# Substitutions in a minibinder against FliL

The target was the flagellar protein FliL from Photobacterium.

Target sequence: MMKLSAFATALTLIGLLQSPIAVASSSEDVANQPQITYYTLEPDITTNYVTQGKRLGYIRLQIDLMIRDQKHLTEIEYHTPLIRDAIIEIVSKQPEAKIKSLAGREEIRRACQDQVNRLLLAETRHQPVAELLFTKFLYQ

Starting minibinder sequence: QEKKSVAELREIYMGKAKAGDEDAAHEFLKYHADNREFYTDEDEMKEIPDLIVAVYLEAKRKHKERQARAAQ

A model of the two together, with the target as the first chain:
Amino acid sequence: MMKLSAFATALTLIGLLQSPIAVASSSEDVANQPQITYYTLEPDITTNYVTQGKRLGYIRLQIDLMIRDQKHLTEIEYHTPLIRDAIIEIVSKQPEAKIKSLAGREEIRRACQDQVNRLLLAETRHQPVAELLFTKFLYQ
Amino acid sequence: QEKKSVAELREIYMGKAKAGDEDAAHEFLKYHADNREFYTDEDEMKEIPDLIVAVYLEAKRKHKERQARAAQ
């Protein structure tokens, strides 16, 4: 009781004296915490896909990556050719019916995100992409 | 488990994004993945993916505004 009260009282007094300073510590803590960042793959990806006819299909993609911790941004920038190639490989092999399907767009998005993170895990030991989004998904 | 209308989903997740919630699009994607079987109407299937992207872009816009203010 007295031992816990004395310890609690000392921590409380130190805590109260430091409570106004906690705003400054919060500012420093924010600077050291993981911060979300956004990376757009540029230029847009244009690739072919096989249609049921003799004609090649064309799809144009704009890809945005939400990165949960901005410290990984440089690794993503360095590996952009790998990331682009992975997306092209997945999308160009999709059947026409899936590309033009509303549910298929989401399945393709998820497959791209999972593969990009698998490749980055092998290269960097991290899976830094929180979300991969098709901000353009235009086919003809 | 109760299905939310597209209007309700817009109010919830776009509201979060406009308030600066950086996880709004992630939460929406998770909700949609967990509840996909309830959204089989053709209009819903078209609208929800586009709404998720809109929520994402608004969260991104808010993030960039916050960074710009912090740099001043």

Every structure here was computed rather than measured, as was every gain, loss or tie.

## Candidate 1: I52G

With I52G in place, the binder was predicted to bind far worse than the starting sequence. Ile52, in the binder's third helix, had only grazed target Leu133, yet the glycine variant could not be placed reliably on FliL. So small a contact hardly explained the loss. Glycine may have destabilized the helix or left a gap in the binder's own packing.

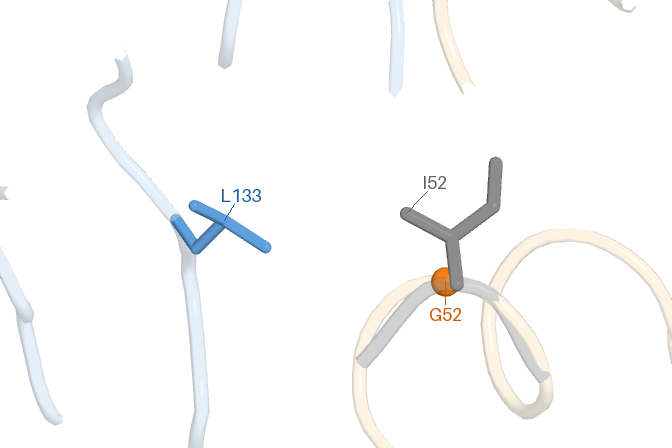
I52G laid onto the parent's pose, with the old side chain in gray, the new residue in orange and target Leu133 in blue. Throughout, dashed lines are the polar contacts of just the one model drawn; a bond that most other predictions lack is treated as absent in the text.

## Candidate 2: Y56L

Against FliL, Y56L made for a worse predicted binder. Tyr56, in the binder's third helix, had rested against target Tyr38, Asp64, Leu133 and Thr135 and hydrogen-bonded to Asp64. The leucine variant had no dependable binding mode. Leucine is hydrophobic too, but it probably could not replace the broad ring and its hydroxyl.

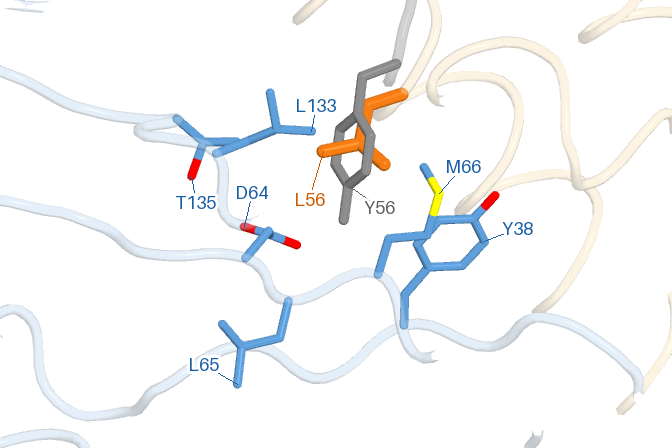
Y56L beside target Tyr38, Asp64, Leu133 and Thr135.

## Candidate 3: I52Y

Following I52Y, the target was expected to be bound less well than by the parent sequence. Binder Ile52 had made only light contact with target Leu133, and with tyrosine the complex became uncertain. Since both removing and enlarging the side chain hurt, the position seemed to need something near isoleucine's size and shape.

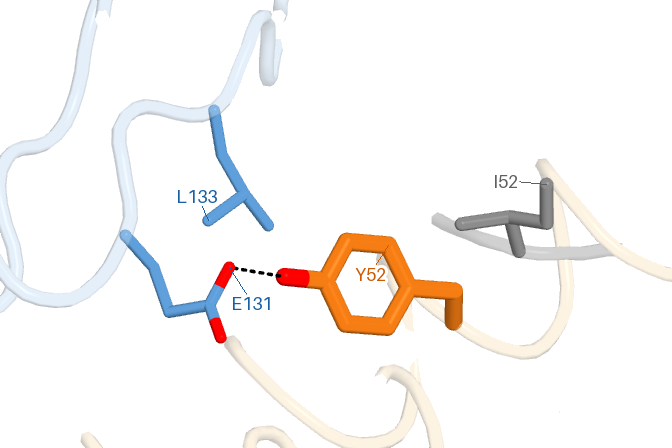
I52Y near target Glu131 and Leu133.

## Candidate 4: M45F/I52F

M45F/I52F was a large loss for predicted binding. In the binder's third helix, Met45 had leaned on target Leu102 and Ile52 had brushed target Leu133. No convincing complex emerged with phenylalanine at both. The rigid rings may have crowded the interface or the binder's core, though neither could be blamed separately.

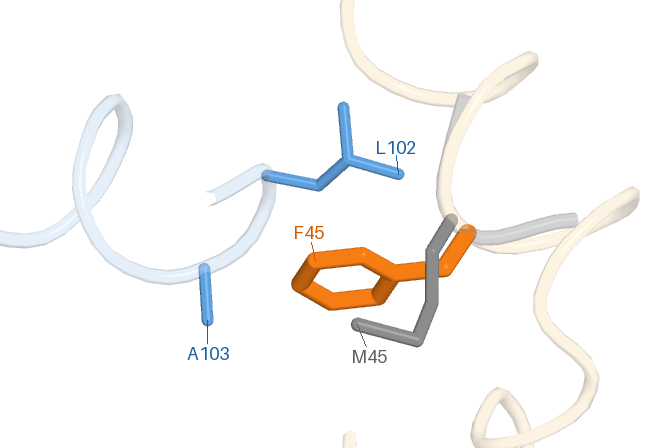
M45F overlaid on the parent's pose, next to target Leu102 and Ala103.

## Candidate 5: K46E/P49N

With K46E/P49N, the binder was predicted to bind far better, and this became the parent sequence. Binder Lys46 had packed against target Leu102, while Pro49 had no consistent partner. Afterwards Glu46 and Asn49 each just grazed Leu102. Binder Met45 also reached target Ala103, and binder Asp50 lost its salt bridge to target Arg105.

Those contacts did not account for so large a gain. Proline lacks the backbone NH that helical hydrogen bonding uses, so replacing it may have regularized the third helix. Glutamate may also have suited the arginine-bearing target surface better than lysine. The two substitutions were not tested apart.

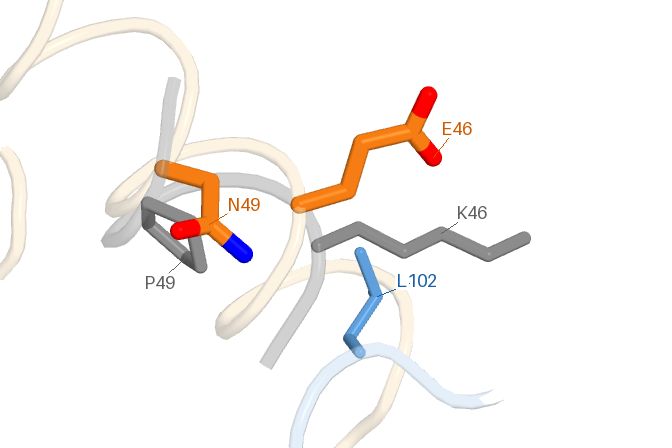
K46E/P49N with target Leu102.

## Candidate 6: R36K/M45W

R36K/M45W made for a much poorer binder in the prediction. Arg36, in the binder's second helix, had no lasting target contact, whereas Met45 sat against target Leu102 and Ala103. The variant's placement was unresolved. A bulky tryptophan seemed a likelier cause than the conservative lysine, although the pairing left that unproven.

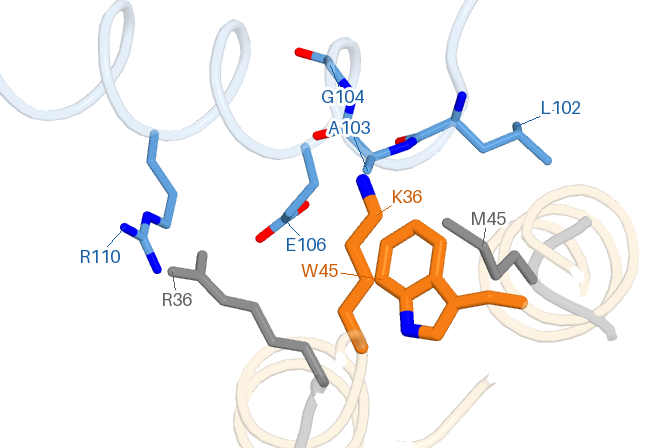
R36K/M45W superimposed on the parent's pose, with target Leu102, Ala103, Glu106 and Arg110.

## Candidate 7: L29Y/M45L

After L29Y/M45L, FliL was predicted to be bound better than by the parent sequence, and both substitutions were carried forward. In the binder's second helix, Leu29 had contacted target Glu131 and Leu133. Tyr29 kept these and extended to Glu106 and Arg109, spanning a target strand and helix. Binder Leu45 held on to target Leu102 but gave up Ala103, while binder Glu42 now lay against Leu102 and hydrogen-bonded to its backbone.

Tyrosine's long ring and polar tip plausibly suited this mix of charged and hydrophobic residues, but Leu45 may have shared the credit.

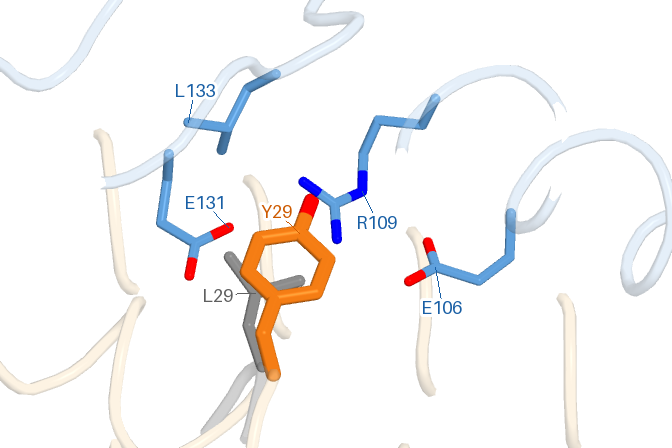
L29Y among target Glu106, Arg109, Glu131 and Leu133.

## Candidate 8: E42I

E42I was a heavy loss for computed binding. Glu42, in the binder's third helix, had both nestled against target Leu102 and hydrogen-bonded to its backbone, and the variant yielded no trustworthy pose. An isoleucine side chain cannot make that bond, and its branching may also have fitted the helix poorly.

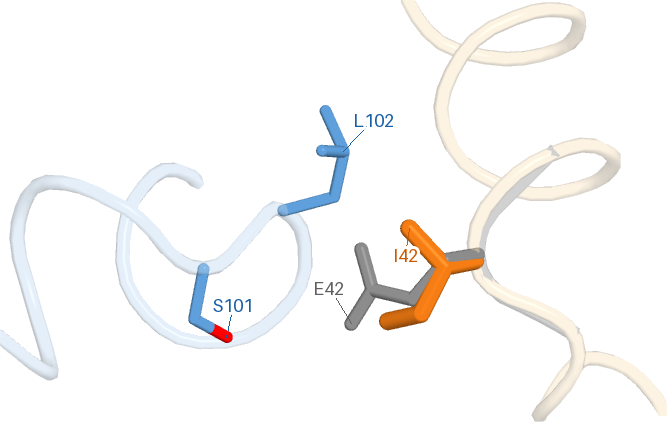
E42I laid onto the parent's pose beside target Ser101 and Leu102.

## Candidate 9: E22F/H63F

Carrying E22F/H63F, the binder was predicted to bind about as well as before, so the parent sequence stayed. Glu22, in a binder loop, had touched target Ile36, whereas Phe22 made a backbone hydrogen bond to target Tyr38. In the third helix, Phe63 kept His63's contact with Tyr38 and added target Thr37. Binder Asp23 and His26 also settled against target Ile36 and Met66, respectively. The extra contacts brought no net benefit, though the tie suggested that another ring was tolerable at position 63.

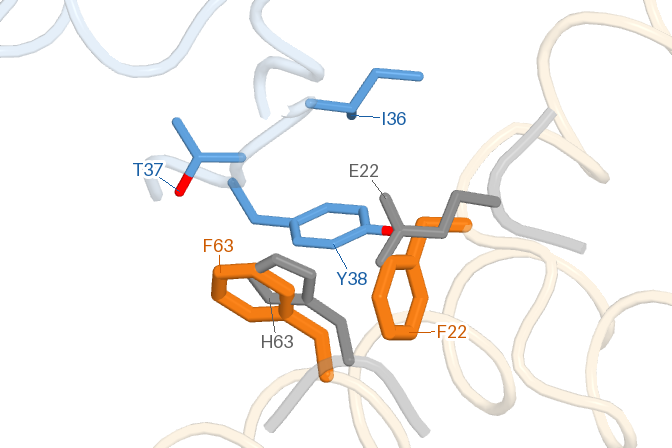
E22F/H63F with target Ile36, Thr37 and Tyr38.

## Candidate 10: K60Q/H63Y

Against this target, K60Q/H63Y gave a far weaker modelled binder. Lys60, in the binder's third helix, had lain along target Tyr38, hydrogen-bonded to Thr40 and formed a salt bridge with Asp64. Binder His63 had also met Tyr38. The variant could not be positioned with confidence. Neutral glutamine cannot form the salt bridge, which was a likely cause, although Tyr63 may have contributed.

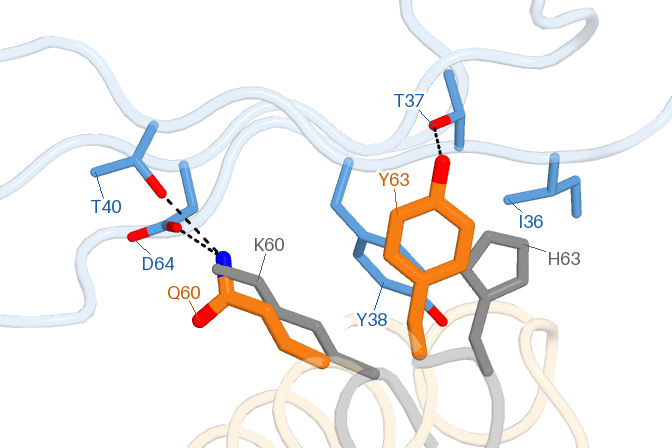
K60Q/H63Y facing target Tyr38, Thr40 and Asp64.

## Candidate 11: H26K

Following H26K, the target was predicted to be bound far less well than by the parent sequence. His26, in the binder's second helix, had packed against target Glu131 and hydrogen-bonded to it. Lys26 kept the packing, lost the bond and brought its positive charge close to target Arg68. Binder Glu42 also lost its hold on target Leu102. Lysine might look like a natural partner for glutamate, but repulsion from the neighbouring arginine probably worked against it.

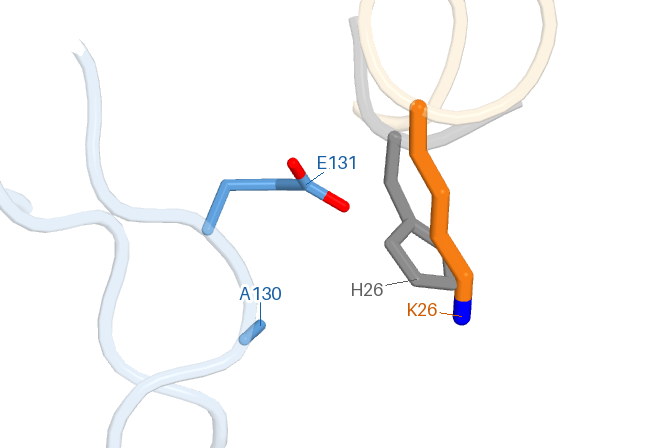
H26K next to target Ala130 and Glu131.

## Candidate 12: K60Q/H63M

K60Q/H63M was a major setback for predicted binding. It replaced the binder lysine that had engaged target Tyr38, Thr40 and Asp64, along with the histidine beside Tyr38, and left no credible bound arrangement. K60Q had now fared badly with both an aromatic and a flexible residue at position 63, which pointed to the missing lysine without isolating it.

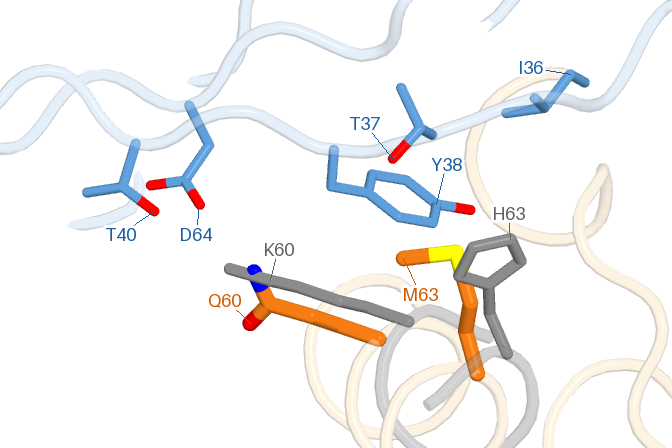
K60Q/H63M near target Tyr38, Thr40 and Asp64.

## Candidate 13: L45E/Y56S

With L45E/Y56S in place, the binder was expected to bind far worse. Binder Leu45 had covered target Leu102, and Tyr56 had contacted target Tyr38, Asp64 and Leu133, with a hydrogen bond to Asp64. The variant had no well-defined pose. Putting a charge at one hydrophobic contact and a very short side chain at the other may have weakened both patches.

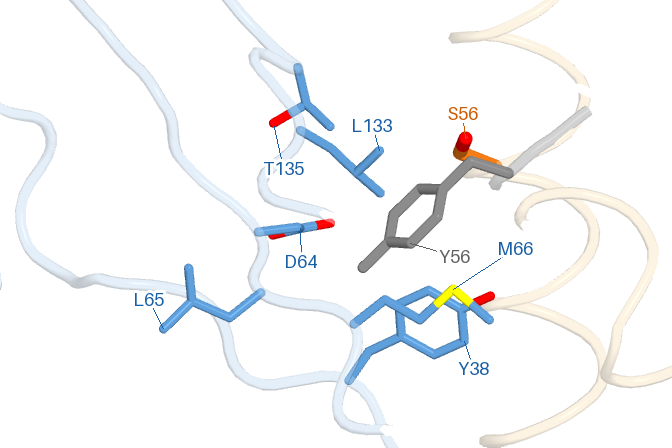
Y56S with target Tyr38, Asp64, Leu133 and Thr135.

## Candidate 14: Y56N

Y56N made for a far worse predicted binder. Binder Tyr56 had bridged target Tyr38, Asp64 and Leu133, and without it the docking was uncertain. Asparagine can donate hydrogen bonds, but it was probably too short to reach Asp64 or fill the ring's space. Together with Y56L, this suggested that neither polarity nor hydrophobicity alone was enough.

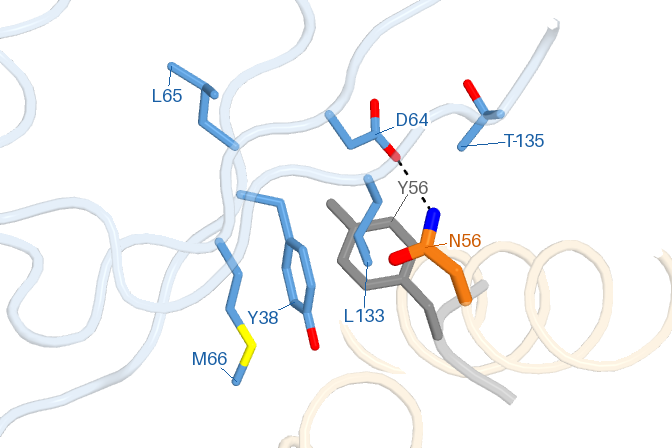
Y56N alongside target Tyr38, Asp64, Leu133 and Thr135.

## Candidate 15: D23F/N49E

After D23F/N49E, FliL was predicted to be bound about as well as by the parent sequence, and neither substitution was kept. In the binder's second helix, Phe23 packed against target Ile36 and Met66, which Asp23 had only skimmed. Binder Glu49 retained Asn49's contact with target Leu102 and gained a salt bridge to Arg105, but sat near the like charge of Glu106. Binder Glu42 lost its packing and hydrogen bond with Leu102. The gains and costs may simply have cancelled.

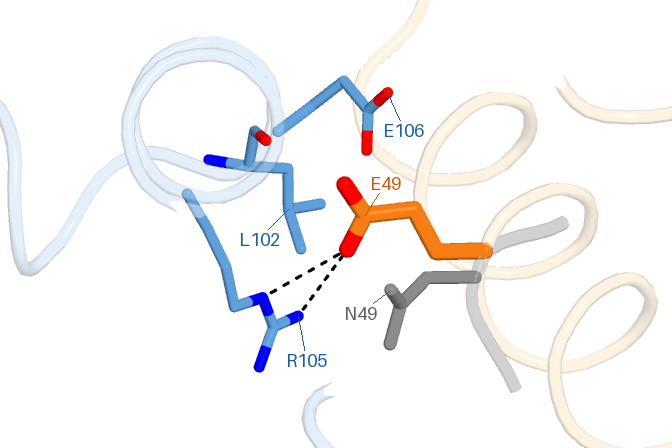
N49E among target Leu102, Arg105 and Glu106.

## Candidate 16: Y29F/E42H

Y29F/E42H was a loss for modelled binding. Binder Phe29 still met target Arg109, Glu131 and Leu133, but no longer reached Glu106. Binder His42 stayed against target Leu102 without the backbone hydrogen bond that Glu42 had made. Most of the packing survived, so the tyrosine hydroxyl, the glutamate carboxylate or both had probably been useful.

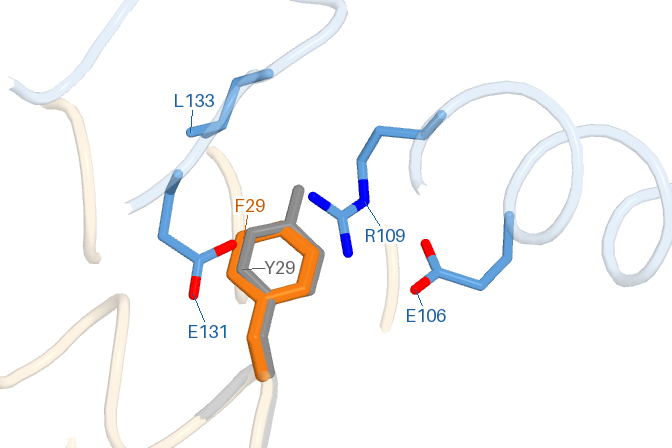
Y29F with target Glu106, Arg109, Glu131 and Leu133.

## Candidate 17: H32Q

With H32Q, the binder was predicted to bind better, and the substitution was kept. His32, in the binder's second helix, had no persistent target contact, and Gln32 only brushed target Glu106. That was too little to explain the gain. Glutamine may have favored the helix or sat more comfortably at the polar rim of the interface.

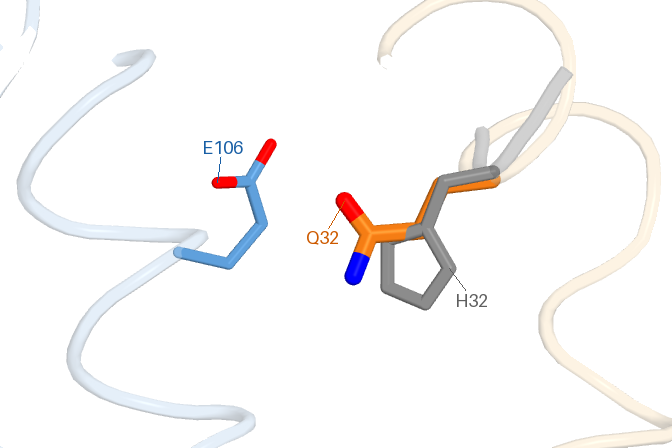
H32Q beside target Glu106.

## The resulting design and what FliL favored

The best design overall carried L29Y/H32Q/M45L/K46E/P49N. It was predicted to bind far better than the starting sequence, and its interface was modelled with confidence.

Final sequence: QEKKSVAELREIYMGKAKAGDEDAAHEFYKYQADNREFYTDEDELEEINDLIVAVYLEAKRKHKERQARAAQ

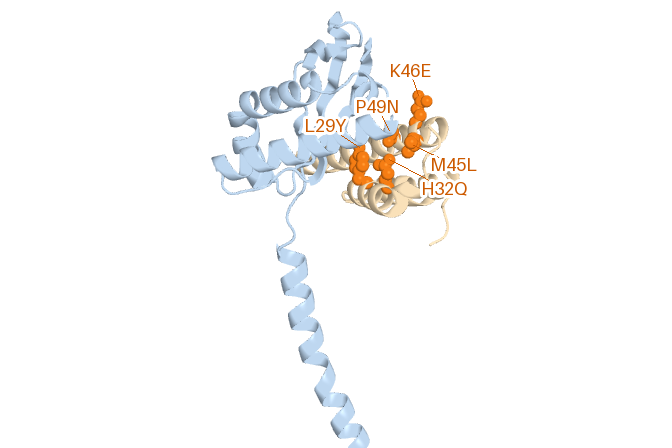
The whole final complex, with the target in pale blue, the binder in pale orange and the side chains that differ from the start as orange spheres.

Along the target's strands, the predictions favored tyrosine at binder position 56, with its ring against target Tyr38, Leu133 and Thr135 and a hydrogen bond to Asp64. They also favored keeping binder Lys60 to pair with target Asp64 and Thr40. Binder Val53 covered target Thr135 and His63 met target Tyr38, with phenylalanine tolerated at 63 in one paired substitution. At binder position 26, histidine hydrogen-bonded to target Glu131 was much preferred to lysine.

Toward the target's helix, the favored designs had Tyr29 reaching from target Glu131 and Leu133 across to Glu106 and Arg109. They surrounded target Leu102 with a medium-sized aliphatic residue at binder position 45 and the polar Glu42, Glu46 and Asn49. Binder Ile52 and Gln32 were preferred despite having little contact with FliL.

The predictions argued against smaller side chains at binder position 56, glycine or aromatics at 52, isoleucine at 42 and a positive charge near target Arg68. On the weaker evidence of paired substitutions, they also disfavored losing the charge at 60, aromatic or acidic residues at 45, and proline at 49. Variants that added phenylalanine near target Ile36 brought no predicted improvement.